# Fitting an antibody Fv to a LexA-type DNA-binding domain

This site asks a binder to cover aromatic and aliphatic side chains on a helix while also accommodating the acidic and basic residues around them. It belongs to a bacterial LexA repressor DNA-binding domain-containing protein, and the binder is an antibody Fv. All structures and effects on binding here come from computation, not experiment.

Target: MKAYKDQRYTRKQGQYLAFIYYYMKINKMAPSESDMAKYFEVASSTVHGMVRELKAKKLIKSEAGKARSIQLMISRDELPDLE

Starting Fv: VH: EVQLVESGGGLVQPGGSLRLSCAASGFTLIKYSLNWVRQAPGKGLEWVGEIRAKKFGGTTHYAESVKGRFTISRDDSKNSLYLQMNSLKTEDTAVYYCARERYFRIQNVLIPTAFNPWGQGTTVTVSS VL: DIVMTQTPLSLSVTPGQPASISCKSSQSVTKNFDIDFLNWVLQKPGQSPQRLIYEASNRESGVPDRFSGSGSGTDFTLKISRVEAEDVGVYYCMQILSRVTFGQGTKLEIK

Predicted complex (target, then binder):
């Protein structure tokens, strides 16, 4: 478990960021919170809380009320690998 | 610390058998696919085979050079990977590494990632 | 199987000078959604292999920025902008799109 030393995000936050990147590469659109809940096998409330944390850290942004509007605000070089 | 540690290497005569183990620590094996890779003395890396995580079918796949002679298995409760090597040949002499791989599924697309970490290796010598 | 061909097989480099290693695959290792299933692995003397670069251009954590990977499809390059003594070892490209295969390796030495 390396790769997060001196990072802007925790290990788990990094995994969400990496997932968003790959999802967008594959599907050419942002994941929904439901897509993330399914992938990480967690409740939707857990995902909602994570999205708020990532927004508060300015690691993503999104448009209120608009589905699939998440945008990554950090570069590919700052992303961890999926575990 | 995420680690893989191989063991079970040794000297064996042609036609003999040997069982290698790979113990994982710092992570649970159940979500991961595992690979065996070998390196003959002074040579490059050669993939030997894999065993996939159970959520992706738990299937095994082998290089043609070892198919029918080598069997890969896993014991997720012991966090360990095994390589049973039968009918050994002098050409099987190598350092054997295990390496972690993850498949993830996004919209029915399987994406392999990481050969990371690699173990330290265990040496198998097949000679008369 | 996808054949991976590395050139050169051996490099002898003065410290501080650049190095470049080519890796060519017999068929594309890029999926149609533009993910490159090409890794670079370094095996330092007496050590096990360690991942250096994944997806053609992403440096593993702790890898200095003097290492860079580039390319897509069938043609990939690893560059070291200024070689240091600690960079000695054998560099392998490997593809993970299908049944894993490795290049022959490129031995980097310091003159």
């Amino acid at each position: 478990m390396k790769a997060y030393k001196d990072q802007r995000y925790t290990r788990k936050q990094g995994q969400y960021l990496a997932f968003i990147y790959y999802y967008m590469k594959i599907n050419k659109m942002a994941p929904s919170e439901s897509d993330m809940a399914k992938y990480f096998e967690v409740a939707s409330s857990t995902v909602h809380g994570m999205v708020r944390e990532l927004k508060a850290k300015k690691l993503i942004k999104s448009e209120a009320g608009k589905a699939r509007s998440i945008q990554l605000m950090i570069s590919r070089d700052e992303l961890p690998d999926l575990e | 610390e995420v680690q893989l540690v191989e063991s079970g290497g040794g000297l064996v005569q042609p036609g003999g058998s040997l069982r290698l183990s790979c113990a994982a620590s710092g992570f649970t094996l159940i979500k991961y696919s595992l690979n065996w890779v070998r390196q003959a003395p002074g040579k490059g890396l050669e993939w030997v085979g894999e065993i996939r995580a159970k959520k992706f079918g738990g299937t095994t796949h082998y290089a043609e050079s070892v198919k029918g002679r080598f069997t890969i298995s896993r014991d997720d409760s012991k966090n360990s990977l095994y390589l049973q090597m039968n009918s050994l040949k002098t050409e099987d002499t190598a350092v054997y590494y295990c390496a972690r791989e993850r498949y993830f599924r996004i919209q029915n697309v399987l994406i392999p990632t990481a050969f990371n970490p690699w173990g330290q290796g265990t040496t198998v010598t097949v000679s008369s | 199987d996808i054949v991976m061909t590395q050139t050169p097989l051996s490099l002898s480099v003065t410290p501080g000078q650049p190095a470049s290693i080519s890796c060519k695959s017999s068929q594309s290792v890029t999926k149609n959604f533009d993910i490159d299933f090409l890794n670079w692995v370094l095996q330092k003397p007496g050590q096990s292999p360690q991942r250096l670069i994944y997806e053609a251009s992403n440096r593993e954590s702790g890898v200095p920025d003097r290492f860079s990977g580039s390319g897509s499809g069938t043609d990939f390059t690893l560059k070291i902008s200024r070689v240091e003594a600690e960079d000695v070892g054998v560099y392998y490209c490997m593809q993970i799109l299908s049944r894993v295969t490795f290049g022959q390796g490129t031995k980097l030495e310091i003159k």

Numbering is sequential along each chain. Each mutant is made from, and compared with, the best design so far, called the template.

## 1. Heavy-chain Q107→N

In CDR-H3, Q107 hydrogen-bonds to target Y23 and rests against both Y23 and N27. Shortening it to asparagine is predicted to leave binding about as tight, and the template stays. Asparagine gives up Y23 and hydrogen-bonds to N27, apparently an even trade.

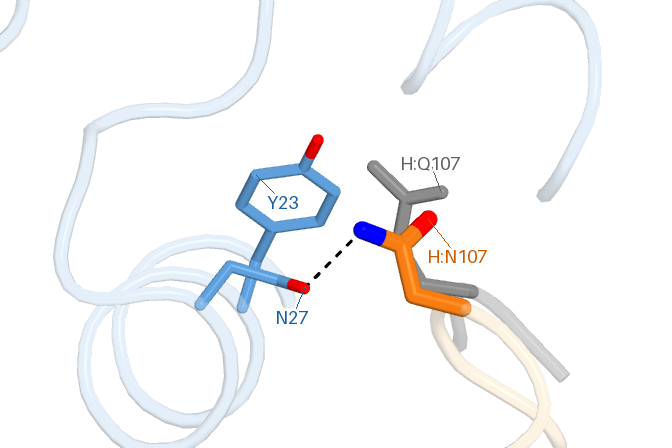
Heavy-chain Q107→N, with the old side chain gray, the new one orange, and target Y23 and N27 blue. These views use one predicted model apiece and draw its polar contacts as dashes; the text goes by what most predictions agree on, which may be fewer bonds.

## 2. Light-chain E55→V

E55, in CDR-L2, lies against target Y22, hydrogen-bonds to it and forms a salt bridge with target R76. Following the mutation, the complex shows impaired predicted binding. Its geometry is uncertain, but valine can make neither polar interaction, which probably explains the loss.

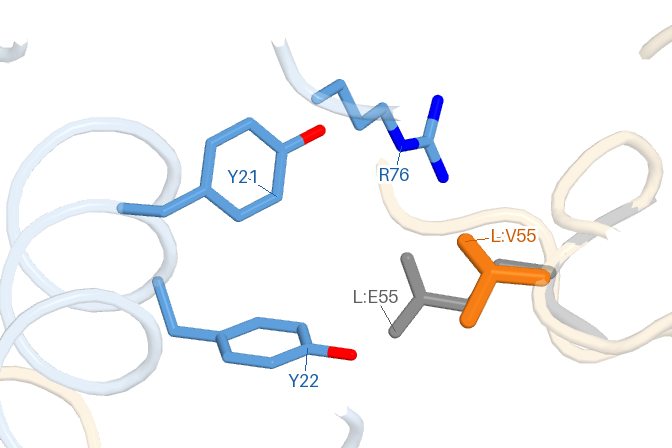
Light-chain E55→V laid onto the template's pose, with target Y21, Y22 and R76.

## 3. Heavy-chain F104→Y

The CDR-H3 ring of F104 contacts target Y22 and L82. Applied to the template, tyrosine is predicted to disfavor binding. The mutant cannot be placed reliably, though the added hydroxyl may be hard to accommodate in a largely nonpolar contact.

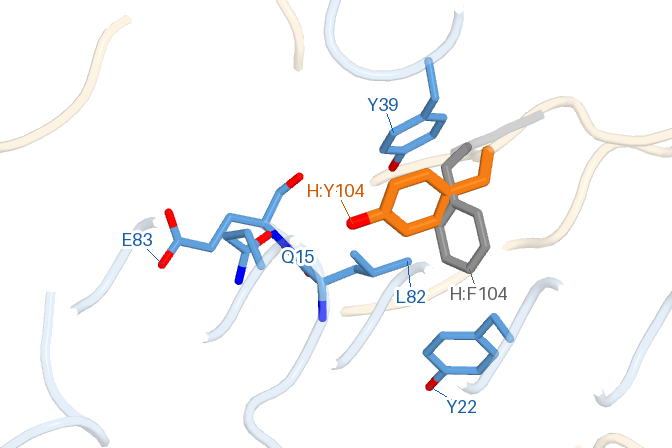
Heavy-chain F104→Y laid onto the template's pose, with target Y22, Y39, L82 and E83.

## 4. Heavy-chain R102→E

R102, in CDR-H3, lies along target E83 and hydrogen-bonds to its backbone. The glutamate mutant is predicted to be a far worse binder than the template. No dependable structure emerges, but repulsion from the target's acidic tail, which carries D81 and E83, is a plausible cause.

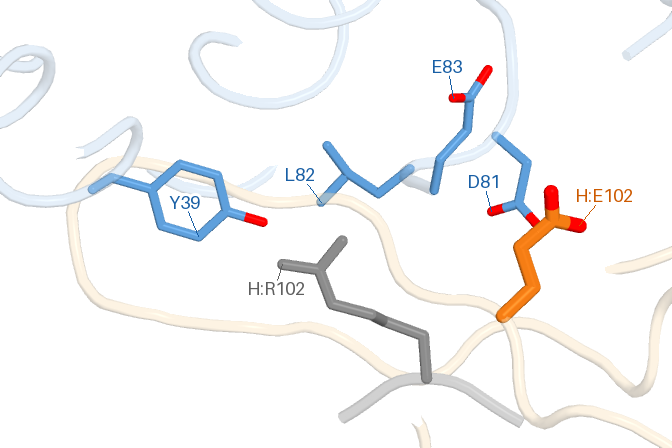
Heavy-chain R102→E laid onto the template's pose, with target D81, L82 and E83.

## 5. Heavy-chain F104→W

Tryptophan enlarges the ring that meets target Y22 and L82. The mutation is expected to leave the Fv binding less tightly. Its contacts are uncertain, but together with the tyrosine result it suggests little room beyond a phenyl ring.

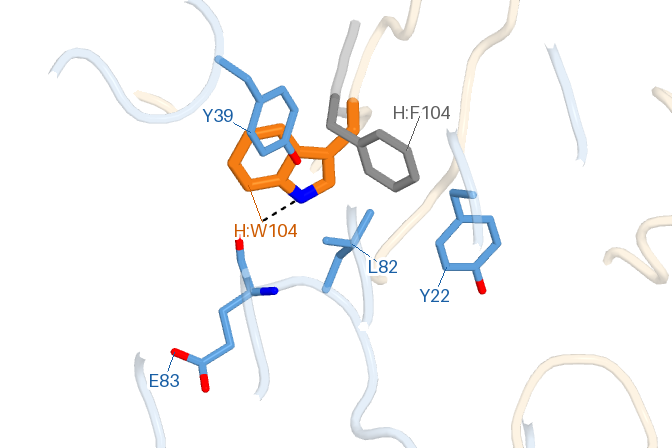
Heavy-chain F104→W with target Y22, Y39, L82 and E83.

## 6. Heavy-chain Q107→S

Serine replaces the glutamine that reaches target Y23 and N27. The complex shows improved computed binding, and this mutant becomes the template. Serine hydrogen-bonds to N27, and heavy-chain I106 gains contact with target Y39. Asparagine also bonds to N27 without benefit, so serine's smaller size may be what helps, by letting the loop settle.

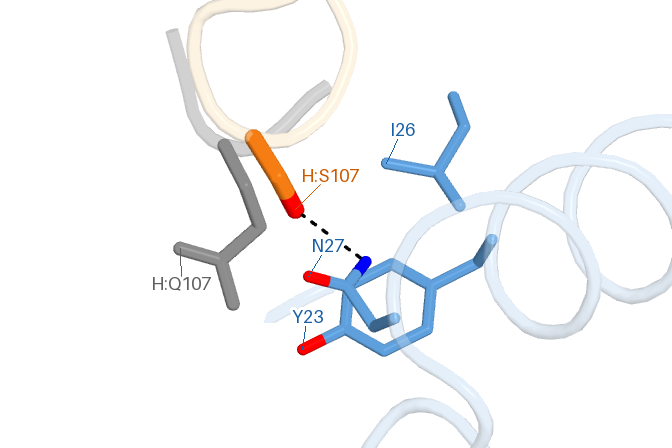
Heavy-chain Q107→S with target Y23, I26 and N27.

## 7. Heavy-chain R105→F

R105, in CDR-H3, only grazes target Y39. On the new template, phenylalanine disfavors modelled binding. The ring is just as marginal to Y39, so the contacts do not explain the loss.

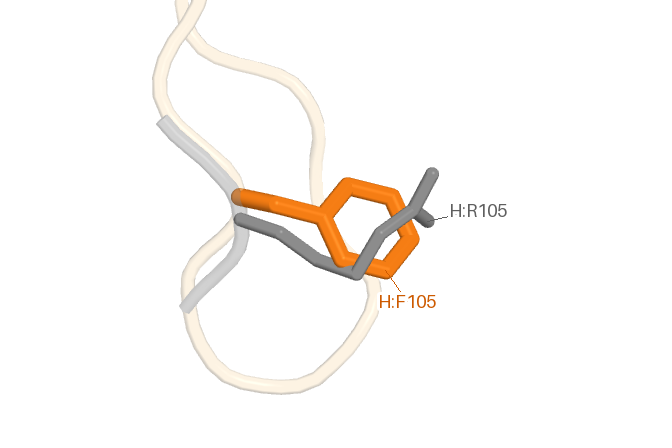
Heavy-chain R105→F, with no target residue close enough to draw.

## 8. Light-chain N58→D

N58, in CDR-L2, rests against target R76. The aspartate mutant is a worse predicted binder than the template. It keeps that contact and even adds a salt bridge to R76. The cost of desolvating a charge, or the proximity of target D77, may outweigh the new pairing.

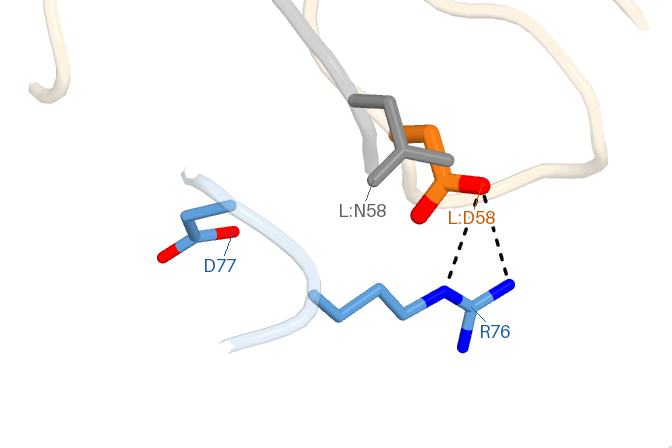
Light-chain N58→D with target R76 and D77.

## 9. Heavy-chain V109→L

V109, in CDR-H3, sits against I26 on the target helix. Leucine is predicted to leave the Fv binding far less tightly. Although longer, it hardly meets I26, and heavy-chain I106 loses target Y39. Valine's compact, β-branched shape may help hold the loop in position.

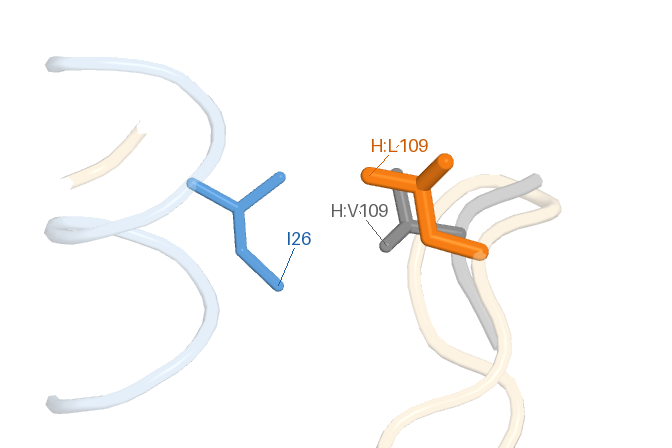
Heavy-chain V109→L with target I26.

## 10. Heavy-chain R102→S

Serine replaces the arginine that hydrogen-bonds to the backbone of target E83. Following the mutation, predicted binding improves, and S102 is carried forward.

Serine only brushes target L82, but other contacts shift. Heavy-chain F104 trades target E83 for Y22, light-chain Y54 leaves target D81 to hydrogen-bond to the L79 backbone, and light-chain R59 gains a salt bridge with target D77. A small neutral residue seems to let the Fv reseat. Since arginine is dispensable, glutamate's penalty more likely comes from its own charge.

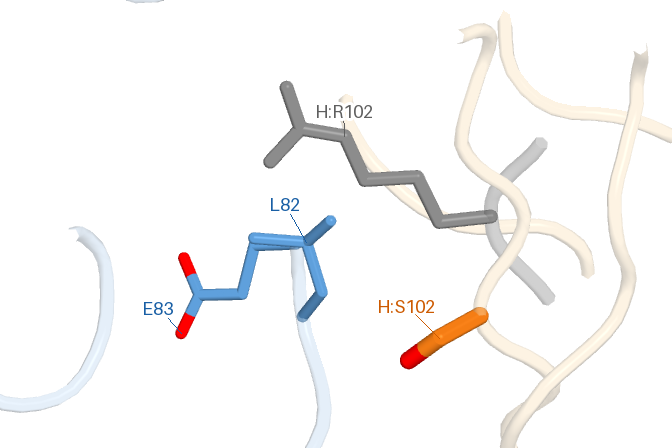
Heavy-chain R102→S with target L82 and E83.

## 11. Heavy-chain I106→T

I106, in CDR-H3, nestles among target F19, Y22, Y23 and I26. Applied to the template, threonine is computed to disfavor binding strongly. The resulting arrangement is unclear, but a smaller, hydroxyl-bearing side chain probably suits this hydrophobic patch poorly.

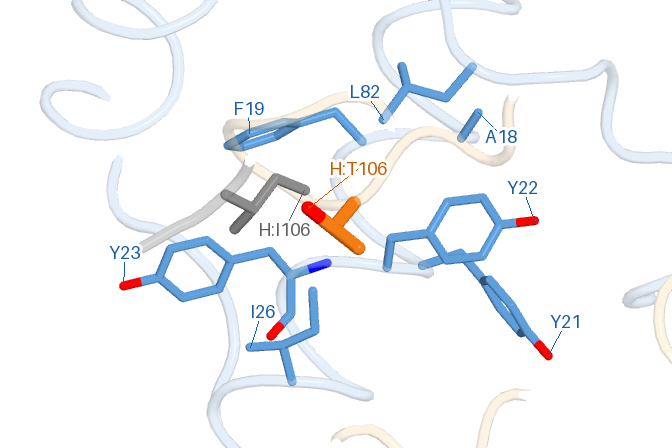
Heavy-chain I106→T laid onto the template's pose, with target F19, Y22, Y23 and I26.

## 12. Light-chain Y54→F

Framework residue Y54 hydrogen-bonds to the backbone of target L79. The phenylalanine mutant is a better predicted binder and becomes the template. Its ring lies against target R76, while the L79 bond and the salt bridge from light-chain E55 to R76 disappear. Removing the hydroxyl may free the ring to pack well enough to repay both losses.

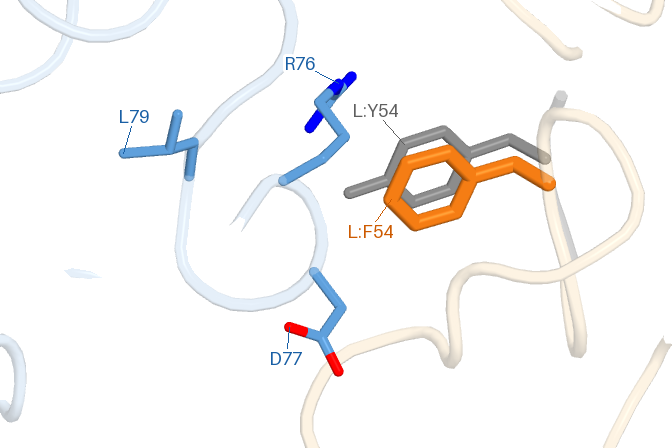
Light-chain Y54→F with target R76, D77 and L79.

## 13. Heavy-chain F104→H

Histidine puts a smaller, polar ring at the position touching target Y22 and L82. It is expected to leave binding much weaker. The mutant has no trustworthy placement. With tyrosine and tryptophan also losing, the site seems to need both phenylalanine's size and its nonpolar character.

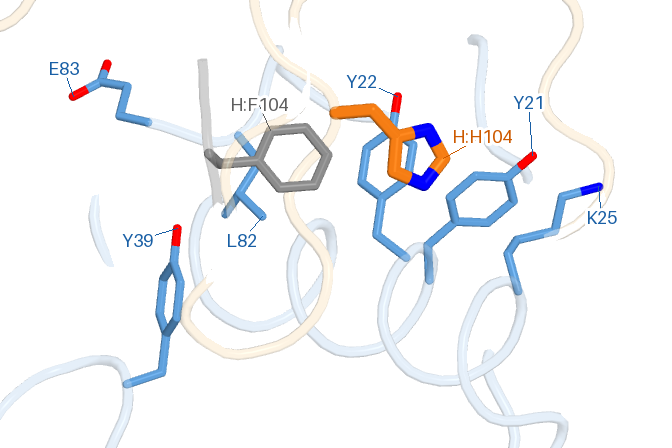
Heavy-chain F104→H laid onto the template's pose, with target Y22, Y39, L82 and E83.

## 14. Heavy-chain N116→M

N116, near the end of CDR-H3, makes glancing contact with target D81. With methionine, the complex shows essentially unchanged predicted binding, and the template stays. Methionine remains peripheral. Heavy-chain A114 replaces T113 against D81, and light-chain E55 regains its bridge to target R76, without evident net benefit.

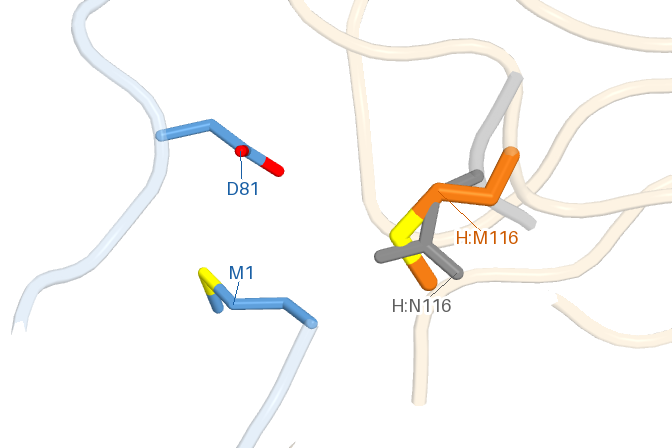
Heavy-chain N116→M with target M1 and D81.

## 15. Light-chain N58→R

N58 now contacts both target R76 and D77. Arginine here disfavors computed binding. It hydrogen-bonds to target Y22 and the L79 backbone but brings positive charge against R76, and heavy-chain T113 loses target D81. As aspartate also loses, either charge may conflict with one member of the R76–D77 pair.

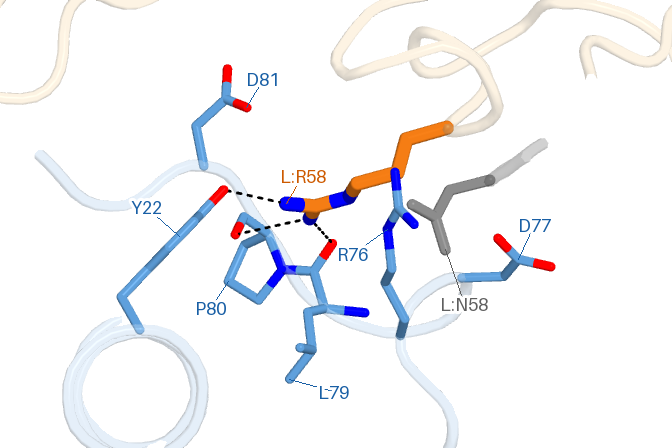
Light-chain N58→R with target Y22, R76, D77 and L79.

## 16. Heavy-chain I106→V

In this template, I106 touches target F19, Y22, Y23, I26 and Y39. The valine mutant is predicted to be a worse binder. One carbon smaller, it keeps F19, Y23 and I26 but loses Y22 and Y39. Threonine's larger penalty, on an earlier template, suggests that both volume and hydrophobicity matter.

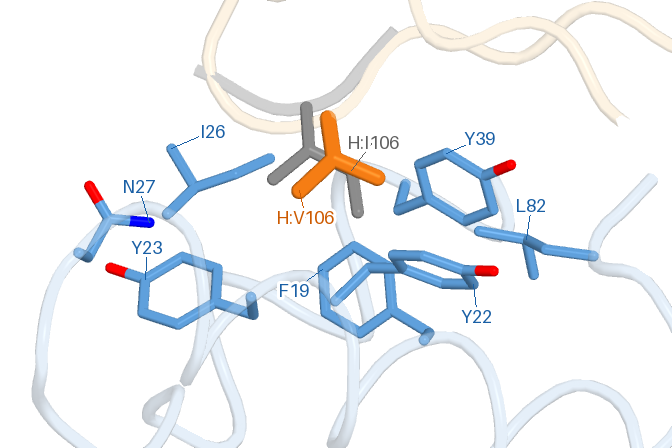
Heavy-chain I106→V with target F19, Y22, Y23, I26 and Y39.

## 17. Heavy-chain Y103→R

Y103, in CDR-H3, has no persistent contact with the target. Arginine is predicted to leave the Fv binding more tightly, and it is kept. It only skims target E83, while heavy-chain I106 gains target L82, light-chain E55 recovers its bridge to target R76, and heavy-chain T113 loses target D81. Attraction to the acidic tail or a small loop adjustment could explain the gain.

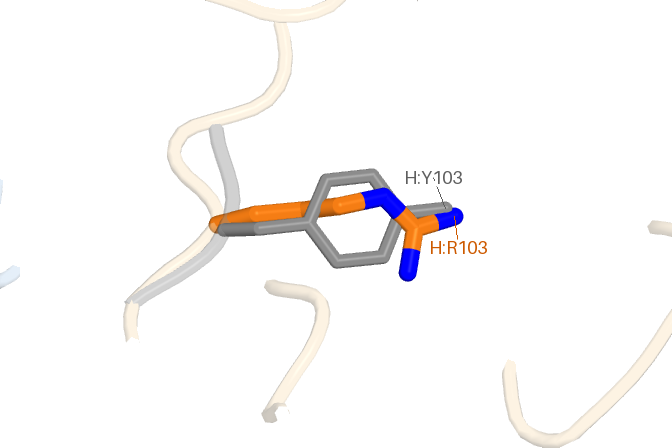
Heavy-chain Y103→R, with no target residue near enough to draw.

## What the target wants

The best design carries heavy-chain R102→S, Y103→R and Q107→S with light-chain Y54→F. It is predicted to bind far better than the start, and its interface is modelled with confidence.

Final Fv: VH: EVQLVESGGGLVQPGGSLRLSCAASGFTLIKYSLNWVRQAPGKGLEWVGEIRAKKFGGTTHYAESVKGRFTISRDDSKNSLYLQMNSLKTEDTAVYYCARESRFRISNVLIPTAFNPWGQGTTVTVSS VL: DIVMTQTPLSLSVTPGQPASISCKSSQSVTKNFDIDFLNWVLQKPGQSPQRLIFEASNRESGVPDRFSGSGSGTDFTLKISRVEAEDVGVYYCMQILSRVTFGQGTKLEIK

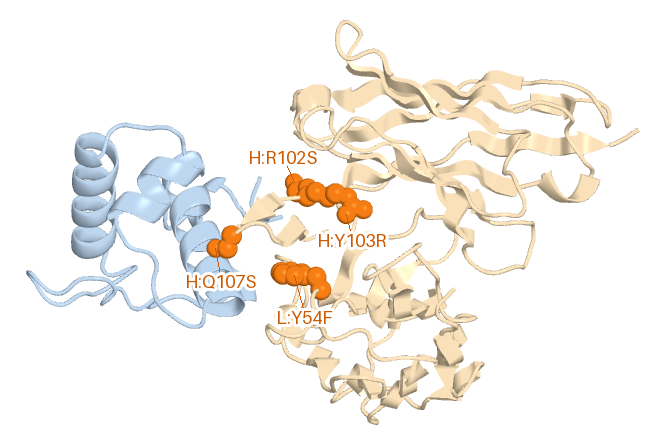
The final complex, with the target pale blue, the binder pale orange and side chains that differ from the start as orange spheres.

The predictions favor a closely fitted nonpolar core in heavy-chain CDR-H3: phenylalanine at 104 against target Y22 and L82, isoleucine at 106 along the target helix from F19 to I26, and valine at 109 against I26. Heavy-chain I111 and light-chain F33 also cover target I26, though neither is varied. Around this core, heavy-chain 102 and 107 do best with a small, neutral serine, and 103 and 105 with arginine.

On the light chain, the predictions favor glutamate at 55 for target Y22 and R76, a plain phenyl ring at 54 against R76, and neutral asparagine at 58 beside R76 and D77. They argue against resizing the core side chains or making them polar, placing an acid at heavy-chain 102, and putting either charge at light-chain 58, even when it adds a salt bridge or hydrogen bonds.